The target is dUTP diphosphatase from Clostridia, an enzyme that hydrolyzes dUTP to dUMP and so helps keep uracil out of DNA.

Target sequence: MIYFAKMNDKAILPSKRVEDAGYDIYACCDDIAIATGETKLIPTGIASAFSDDYVAIIKERSSLGKLGLGVRGGVIDSGYRGEWKIAMTNHSNQDIVISTKKAIVQCIFVEVPKIKVQEIEYNDLLKIKSERGVGGFGSSGK

Starting design, an 87-residue minibinder: DRRRREEEDREQRRRITRLLKESGMVKEVEIRNERDGKDRSLIVRVTDPEDGKTAIFLYTGDSDDDDVVASILRELRRRRRRRRRRQ

The two are predicted to dock like this:
């Protein structure tokens, strides 16, 4: 179960069509100007609650991405109860102004495995079988 | 239907263009409708004659024409005030 709450009457709840991977996320703000090279936080007026089996990942929508708007960060933890604020950078050569109620980004929900983490000494780590070892394929271009 | 929507979009673009030009605050206006999944956008690019610079305004496609115009003019006034404070 995914819960979204509106923090004010102007907010729009995230939504998607059945076959869409991502939920549309809407701006809830007065007009926000993002100058060339500037990063701004865009309020959405929504907050969430969902199982800690999942994380919400914010991604660009292609329509705004091609205008040069990029997302910064975008990992929303299951326990975060604050307003979703979307960090966006304007990489274009023109100021971009975002109006309220505009769909600005999308959100996908991804399953997060519950994996125990433990420190190990590096020399003991090297004893764990690995085909790659300490070799990096980045140097070979694969 | 799709044909009716396209005619409504053209009417909206014409009306917004007319209102912006009548304001005397813009030199050039380009307006585009765009679809991205279920999202419809109205994209308005204007050139401010005071500094010759272009800004892009992003609205939902079902936005009210008068609200769009008021929004753009309010932002242009704000930008002009900020420029004057820096001079």

The site includes the target's I96–I98 strand, the flanking loop residues Q94, D95 and S99, and a helical stretch bearing S63, L64, K66 and L67. Around these lie charged target residues, among them R17, D24, D31, R61 and K102. The binder lays its third strand along the target's strand, with I56 and L58 making backbone hydrogen bonds to it. The binder's first two strands and their connecting loop meet the helical stretch and nearby charges, while its second helix reaches target D31, D95 and V97. All structures and binding effects described here are computed rather than measured. Each variant is compared with its parent, the best design up to that point.

If the binder takes on K38→W + Y59→N, its engagement with the target will likely be preserved. In the binder's loop, K38 rests against target R17 and forms a salt bridge with D24; tryptophan gives up the bridge and lies against target K16 and R17. On the third strand, asparagine only grazes target S99, where tyrosine packed. Either the lost contacts matter little or the changes offset each other. The parent stays.

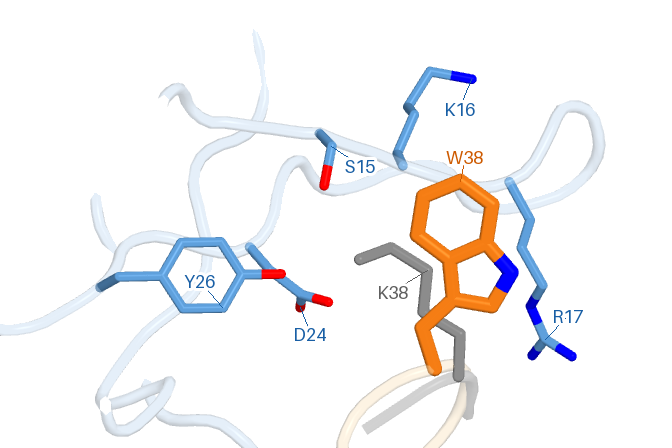
K38→W, with the old side chain in gray, the new one in orange, and target residues including K16, R17 and D24 in blue. In every panel, a dashed line is a polar contact in that particular model; a bond that most other predictions lack is treated as absent in the text.

F57→V + R74→L leaves the design a far weaker binder in the prediction. On the third strand, valine still touches target V97, as phenylalanine does, while leucine in the second helix loses arginine's faint contact with target D31. Such modest differences do not explain so large a drop, and neither change can be blamed alone. Both are discarded.

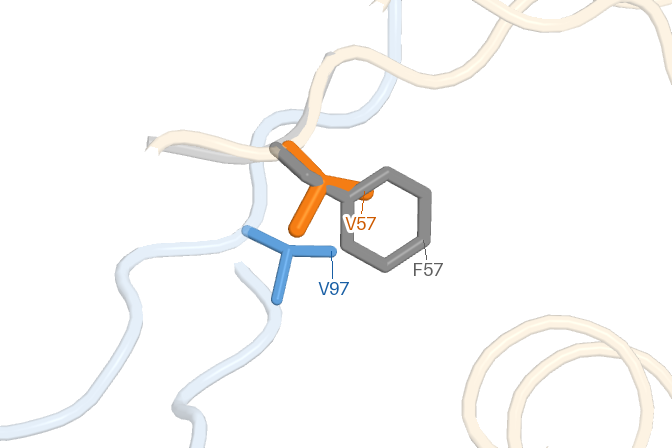
F57→V beside target V97.

The next variant carries L58→F. Predicted outcome: loss of affinity. Leucine on the third strand sits against target L64 and K102; phenylalanine keeps the strand pairing and also reaches target S63, L67 and I98. Meanwhile, binder D36 loses its salt bridge to target R61 and its contacts with S63. The ring may win its extra contacts by displacing neighbors, and leucine is retained.

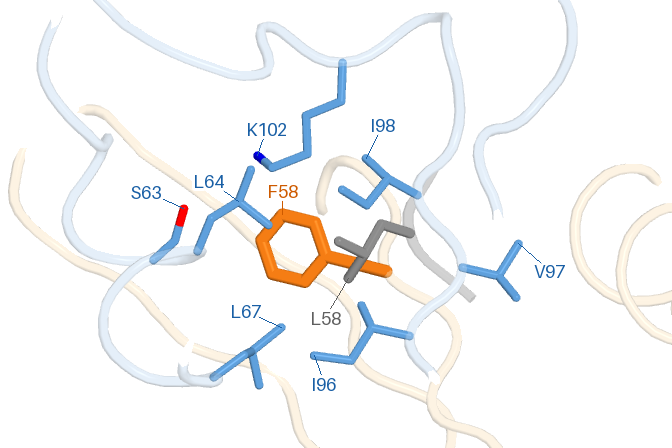
L58→F among target S63, L64, L67, I98 and K102.

With I56→W, engagement is expected to be severely impaired. The parent's isoleucine lies against target Q94, and its backbone pairs with target D95 and V97. With tryptophan, the binder cannot be placed reliably, so there are no new contacts to interpret. The indole may simply be too bulky for this part of the third strand. The change is dropped.

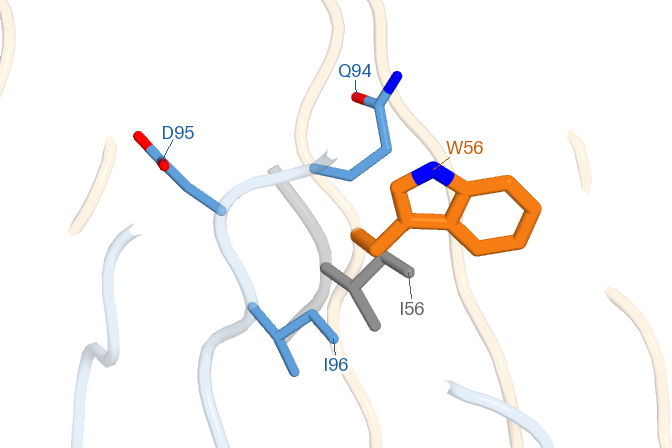
I56→W near target Q94, D95 and I96.

Y59→Q is predicted to give an equally good binder. Glutamine only brushes target S99 and K102, whereas tyrosine rests on S99, and neighboring binder L58 trades contact with target K102 for I98. A ring at this third-strand position therefore seems dispensable. The starting design remains the parent.

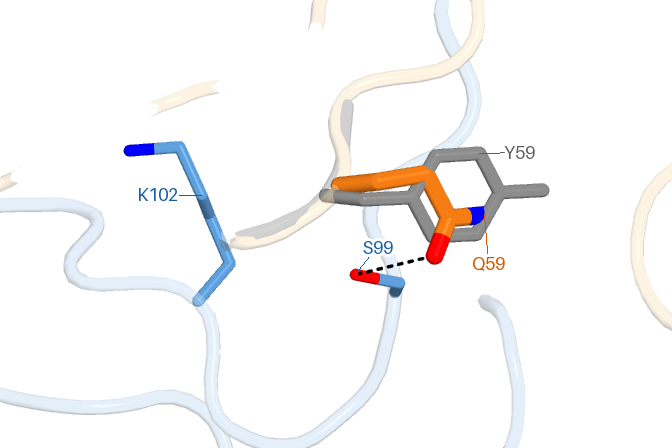
Y59→Q beside target S99 and K102.

For Y59→F, the predicted outcome is a gain of affinity. Removing the hydroxyl leaves the ring against target S99. Elsewhere, binder L58 gains contact with target I98, while binder D36 loses its salt bridge to R61 and contacts with S63. A less polar ring may suit this setting, but the contacts offer no clear explanation. This variant becomes the parent.

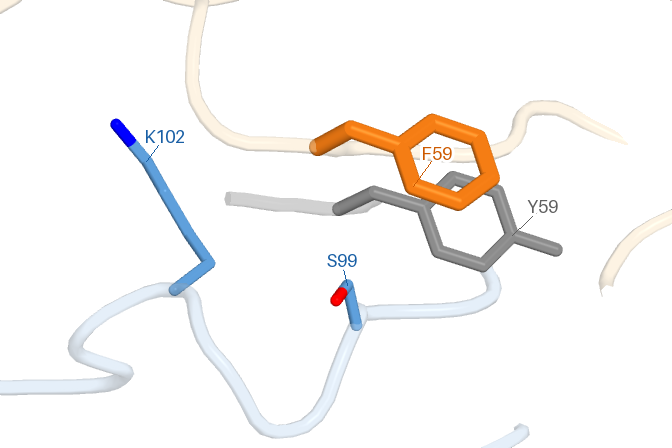
Y59→F beside target S99 and K102.

If the binder takes on T60→I + R74→Q, its engagement will likely be greatly impaired. On the third strand, threonine touches target K102, whereas isoleucine reaches the hydrophobic L64 and I104. Glutamine in the second helix loses a faint contact with target D31. Although new contacts form with target K101 and K102, hydrogen bonds disappear elsewhere, including the backbone link from binder I56 to target D95. This suggests disturbed strand pairing, and neither change is kept.

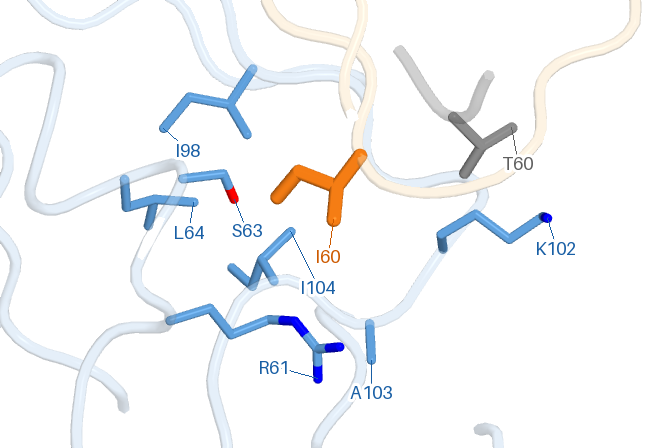
T60→I among target L64, K102, A103 and I104.

K21→M leaves the computed affinity about where it was. The position lies in the binder's first helix, where neither lysine nor methionine makes lasting contact with the target, so removing the charge presumably has little to act on. The parent keeps K21.

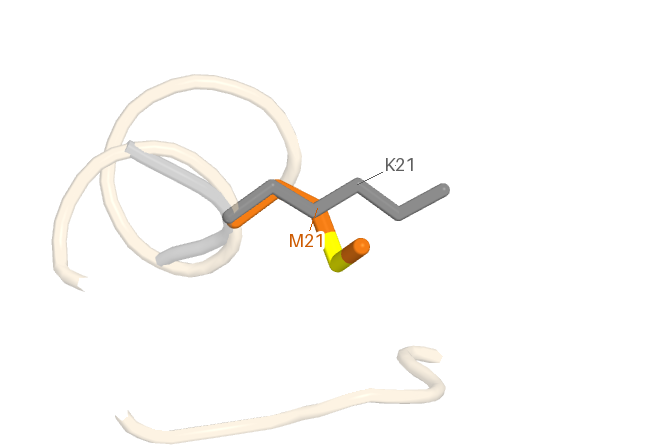
K21→M, with no target residue close enough to be drawn.

Consider I56→W + F57→M. Predicted outcome: a large loss of affinity. In the parent, these third-strand residues lie against target Q94 and V97, with I56 also supplying backbone pairing. The variant has no dependable modelled position on the target. Tryptophan alone had the same effect earlier, making it the likely cause and leaving methionine's effect unknown. Both are set aside.

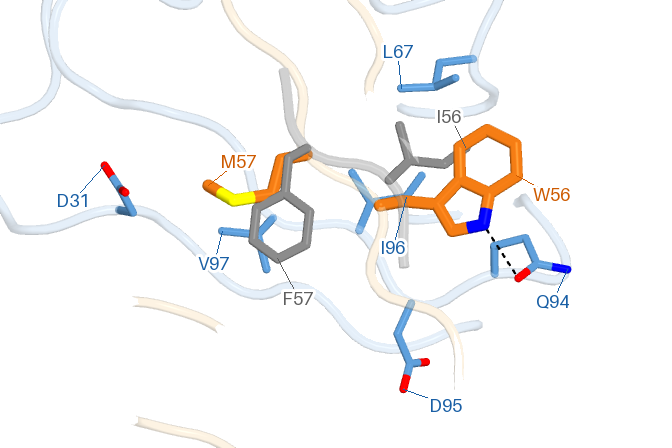
I56→W + F57→M along target Q94, D95, I96 and V97.

With D39→V + T60→N, engagement is expected to be enhanced. On the second strand, D39 forms a salt bridge with target R61; valine instead nestles against target D24, R61 and A103, and binder D36 takes up a bridge to R61. On the third strand, asparagine retains threonine's contact with target K102 and adds hydrogen bonds to the backbone of K101 and A103. Removing an acid near target D24 and supplying an amide to the target's loop could both help, though their effects cannot be separated. Both join F59 in the new parent.

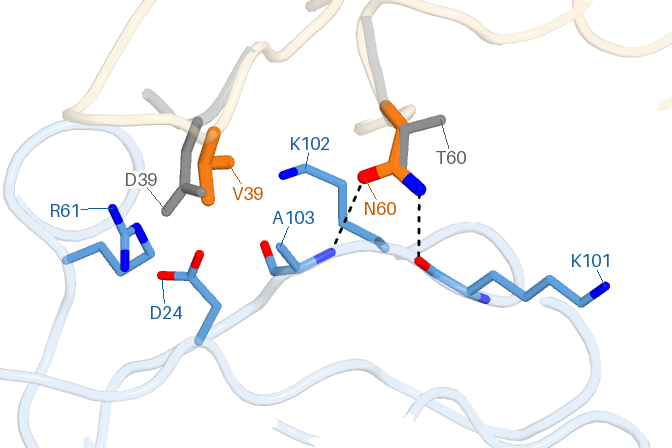
D39→V + T60→N near target D24, R61, K101, K102 and A103, with the old binder laid onto the new pose.

S41→D + A55→V makes the design a stronger binder in the prediction. On the second strand, serine hydrogen-bonds to target K102; aspartate forms salt bridges with both R61 and K102 and a hydrogen bond to S63. A carboxylate is a natural match for these positive charges. On the third strand, valine rests on target D95, which alanine scarcely reaches. Binder D36 gives up its bridge to R61, and binder K38 loses some packing. Either change may account for the gain, and both are carried forward.

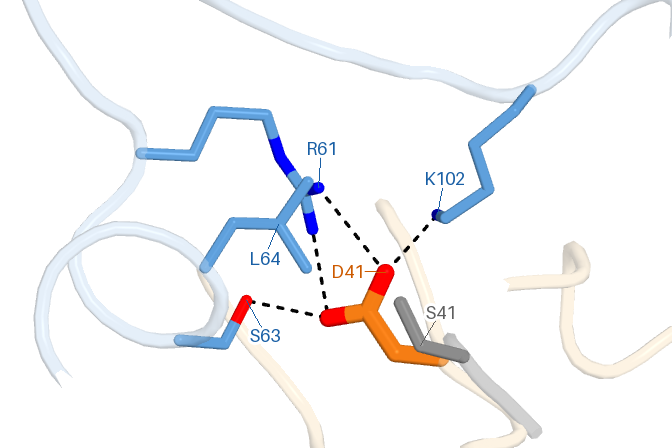
S41→D among target R61, S63, L64 and K102.

For D1→G + T54→S, the predicted outcome is essentially no change in affinity. The binder's first residue has no persistent target contact in either form. On the third strand, serine lacks threonine's methyl group, and packing against target Q94 fades to a light touch, apparently at little cost. The parent stays.

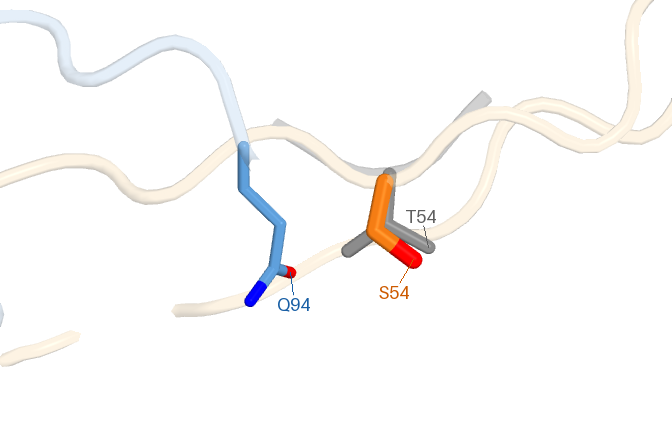
T54→S beside target Q94.

If the binder takes on F59→Y, its engagement will likely be preserved. Both rings lie against target S99 from the third strand. This reverses a change that was favorable earlier, so phenylalanine's advantage may depend on the surrounding sequence and should not be read as a firm rule. F59 remains in the parent.

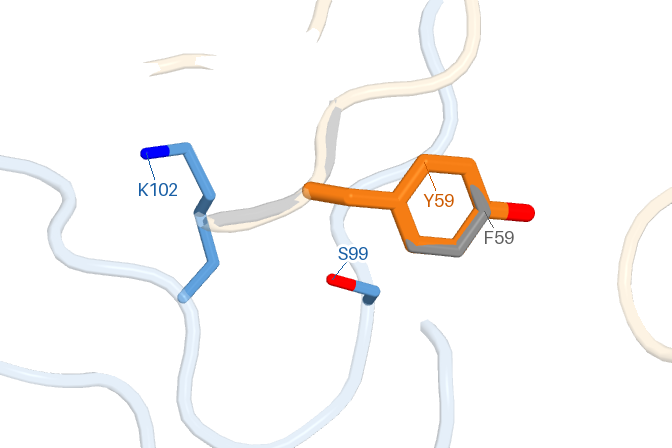
F59→Y beside target S99 and K102.

D41→Y is predicted to leave a much weaker binder. Tyrosine on the second strand hydrogen-bonds to target R61 and the backbone of A103, and touches S63, L64 and K102, but aspartate's salt bridges are gone. Binder N60 also loses its hydrogen bond to target A103. Broader contact apparently cannot replace a compact negative charge here, and D41 is retained.

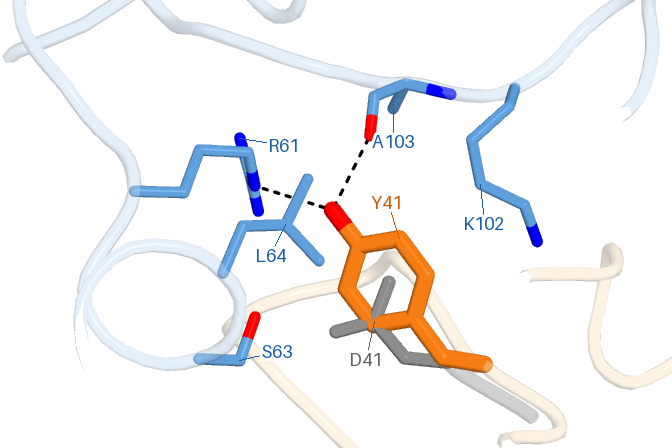
D41→Y among target R61, S63, L64, K102 and A103.

The next variant carries V39→T + R79→M. Predicted outcome: affinity about unchanged. Threonine is shaped like valine and still touches target A103 from the second strand, while adding hydrogen bonds to target D24 and Y26. In the second helix, methionine loses arginine's salt bridge with target D95 and only skims A33 and V97. A gain and a loss may cancel, or both changes may be neutral. Neither is adopted.

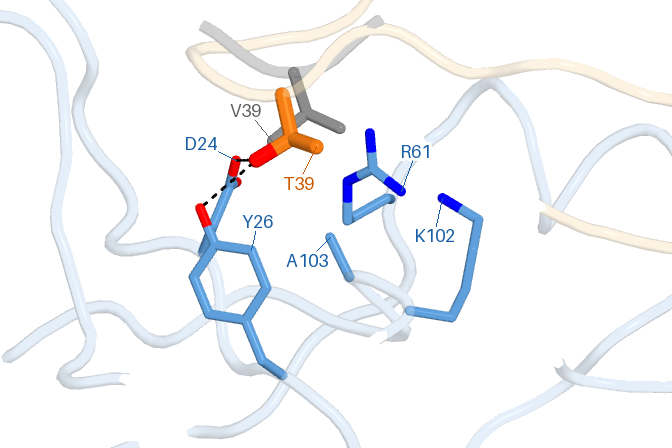
V39→T near target D24, Y26, R61 and A103.

With E34→S + F59→E, engagement is expected to be impaired. Serine on the first strand gives up glutamate's salt bridge to target K66. On the third strand, the new glutamate replaces ring packing against target S99 with a hydrogen bond. Binder E75 also ends up near the like-charged target D31. The lost bridge and added repulsion are plausible costs, though neither change is tested alone. The parent stands.

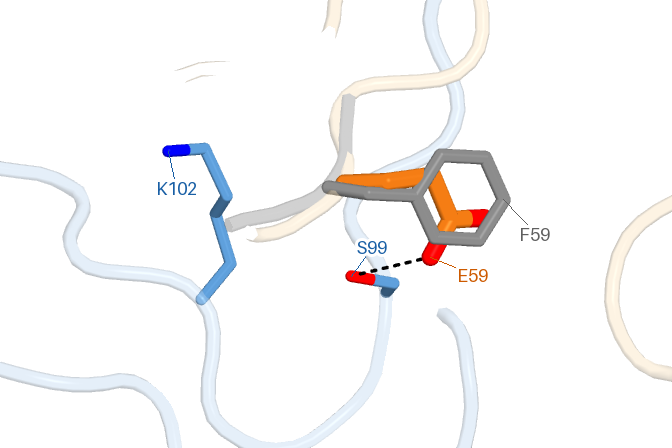
F59→E beside target S99 and K102.

F57→E + S71→D yields a weaker binder in the prediction. Glutamate on the third strand still touches target V97, but brings a negative charge near target D31. In the second helix, serine's hydrogen bond to that same D31 gives way to another nearby carboxylate. Repulsion is the likely reason for the loss, and both changes are dropped.

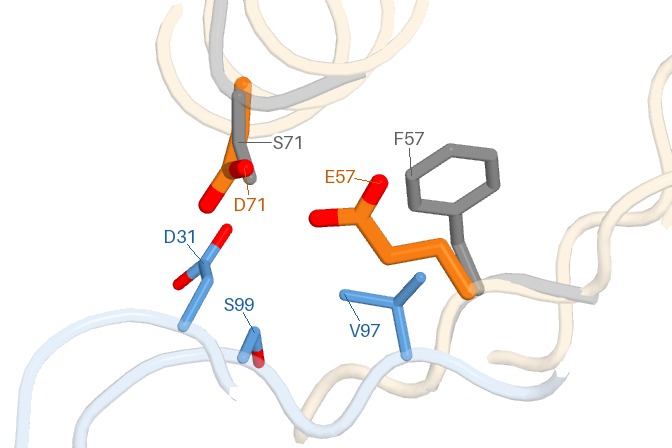
F57→E + S71→D near target D31, V97 and S99.

For L58→W + F59→L, the predicted outcome is a large loss of affinity. Tryptophan keeps the third strand paired and reaches beyond leucine's contacts to target L67, L69, I98 and I104, while position 59 still rests on target S99. Despite some new polar contacts elsewhere, binder E34 loses its bridge to target K66 and binder D36 its hydrogen bond to S63. As with L58→F, bulk may be unsettling contacts with the target's helical stretch, although F59→L could contribute. The parent is unchanged.

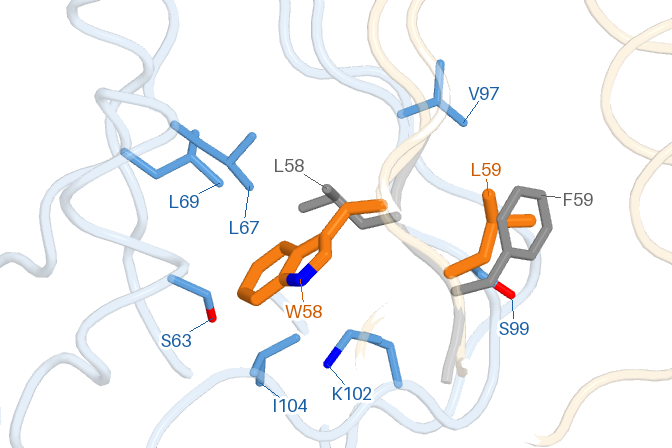
L58→W + F59→L among target L67, L69, S99, K102 and I104.

If the binder takes on R45→H, its engagement will likely be preserved. Arginine and histidine alike only graze target Q94 from the second strand, suggesting a peripheral position. Binder R35 no longer sits close to the like-charged target R17, but this brings no evident benefit. The parent keeps R45.

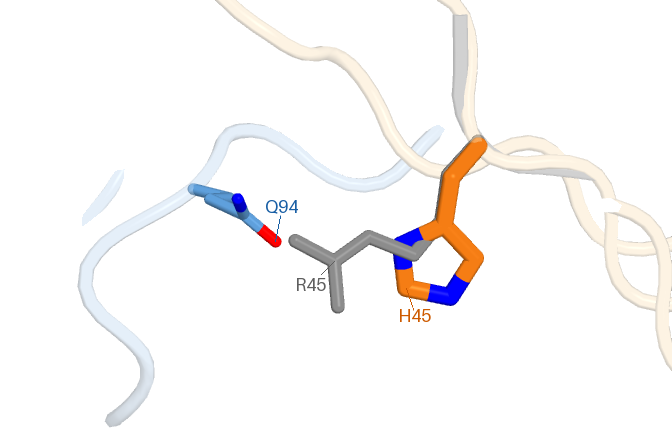
R45→H beside target Q94.

The best design overall carries D39→V + S41→D + A55→V + Y59→F + T60→N. It is predicted to bind far better than the starting design, and its interface is modelled with confidence.

Final sequence: DRRRREEEDREQRRRITRLLKESGMVKEVEIRNERDGKVRDLIVRVTDPEDGKTVIFLFNGDSDDDDVVASILRELRRRRRRRRRRQ

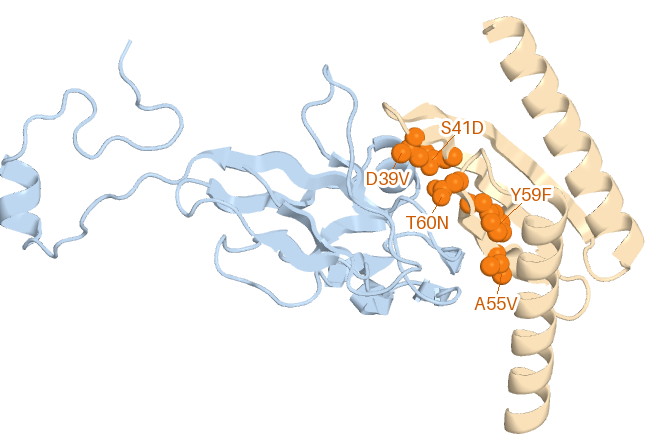
The whole final complex, with the target in pale blue, the binder in pale orange, and side chains that differ from the start as orange spheres.

Against this target, the predictions favor a binder strand that pairs with the backbone of target D95, V97 and S99 and carries medium-sized aliphatic side chains, I56 and L58, with F57 resting on target V97. They favor a compact acid at binder position 41 to meet target R61 and K102. Valine at binder positions 39 and 55 and an asparagine at 60 that hydrogen-bonds to the target's loop are also favored, though each is supported only as part of a pair. Binder E34 opposite target K66 and binder S71 and R74 near target D31 appear worth keeping, with the same caution. Binder position 59 is more permissive, with phenylalanine a reasonable choice, and positions 1, 21, 45 and 54 tolerate the changes tried.

The predictions disfavor tryptophan at binder position 56, aromatic rings at 58 or 41, and added negative charge near target D31. Several of these bulky replacements touch more of the target yet fare worse, so the better prospect is a side chain that matches the local size and charge while leaving the strand pairing and neighboring polar contacts intact.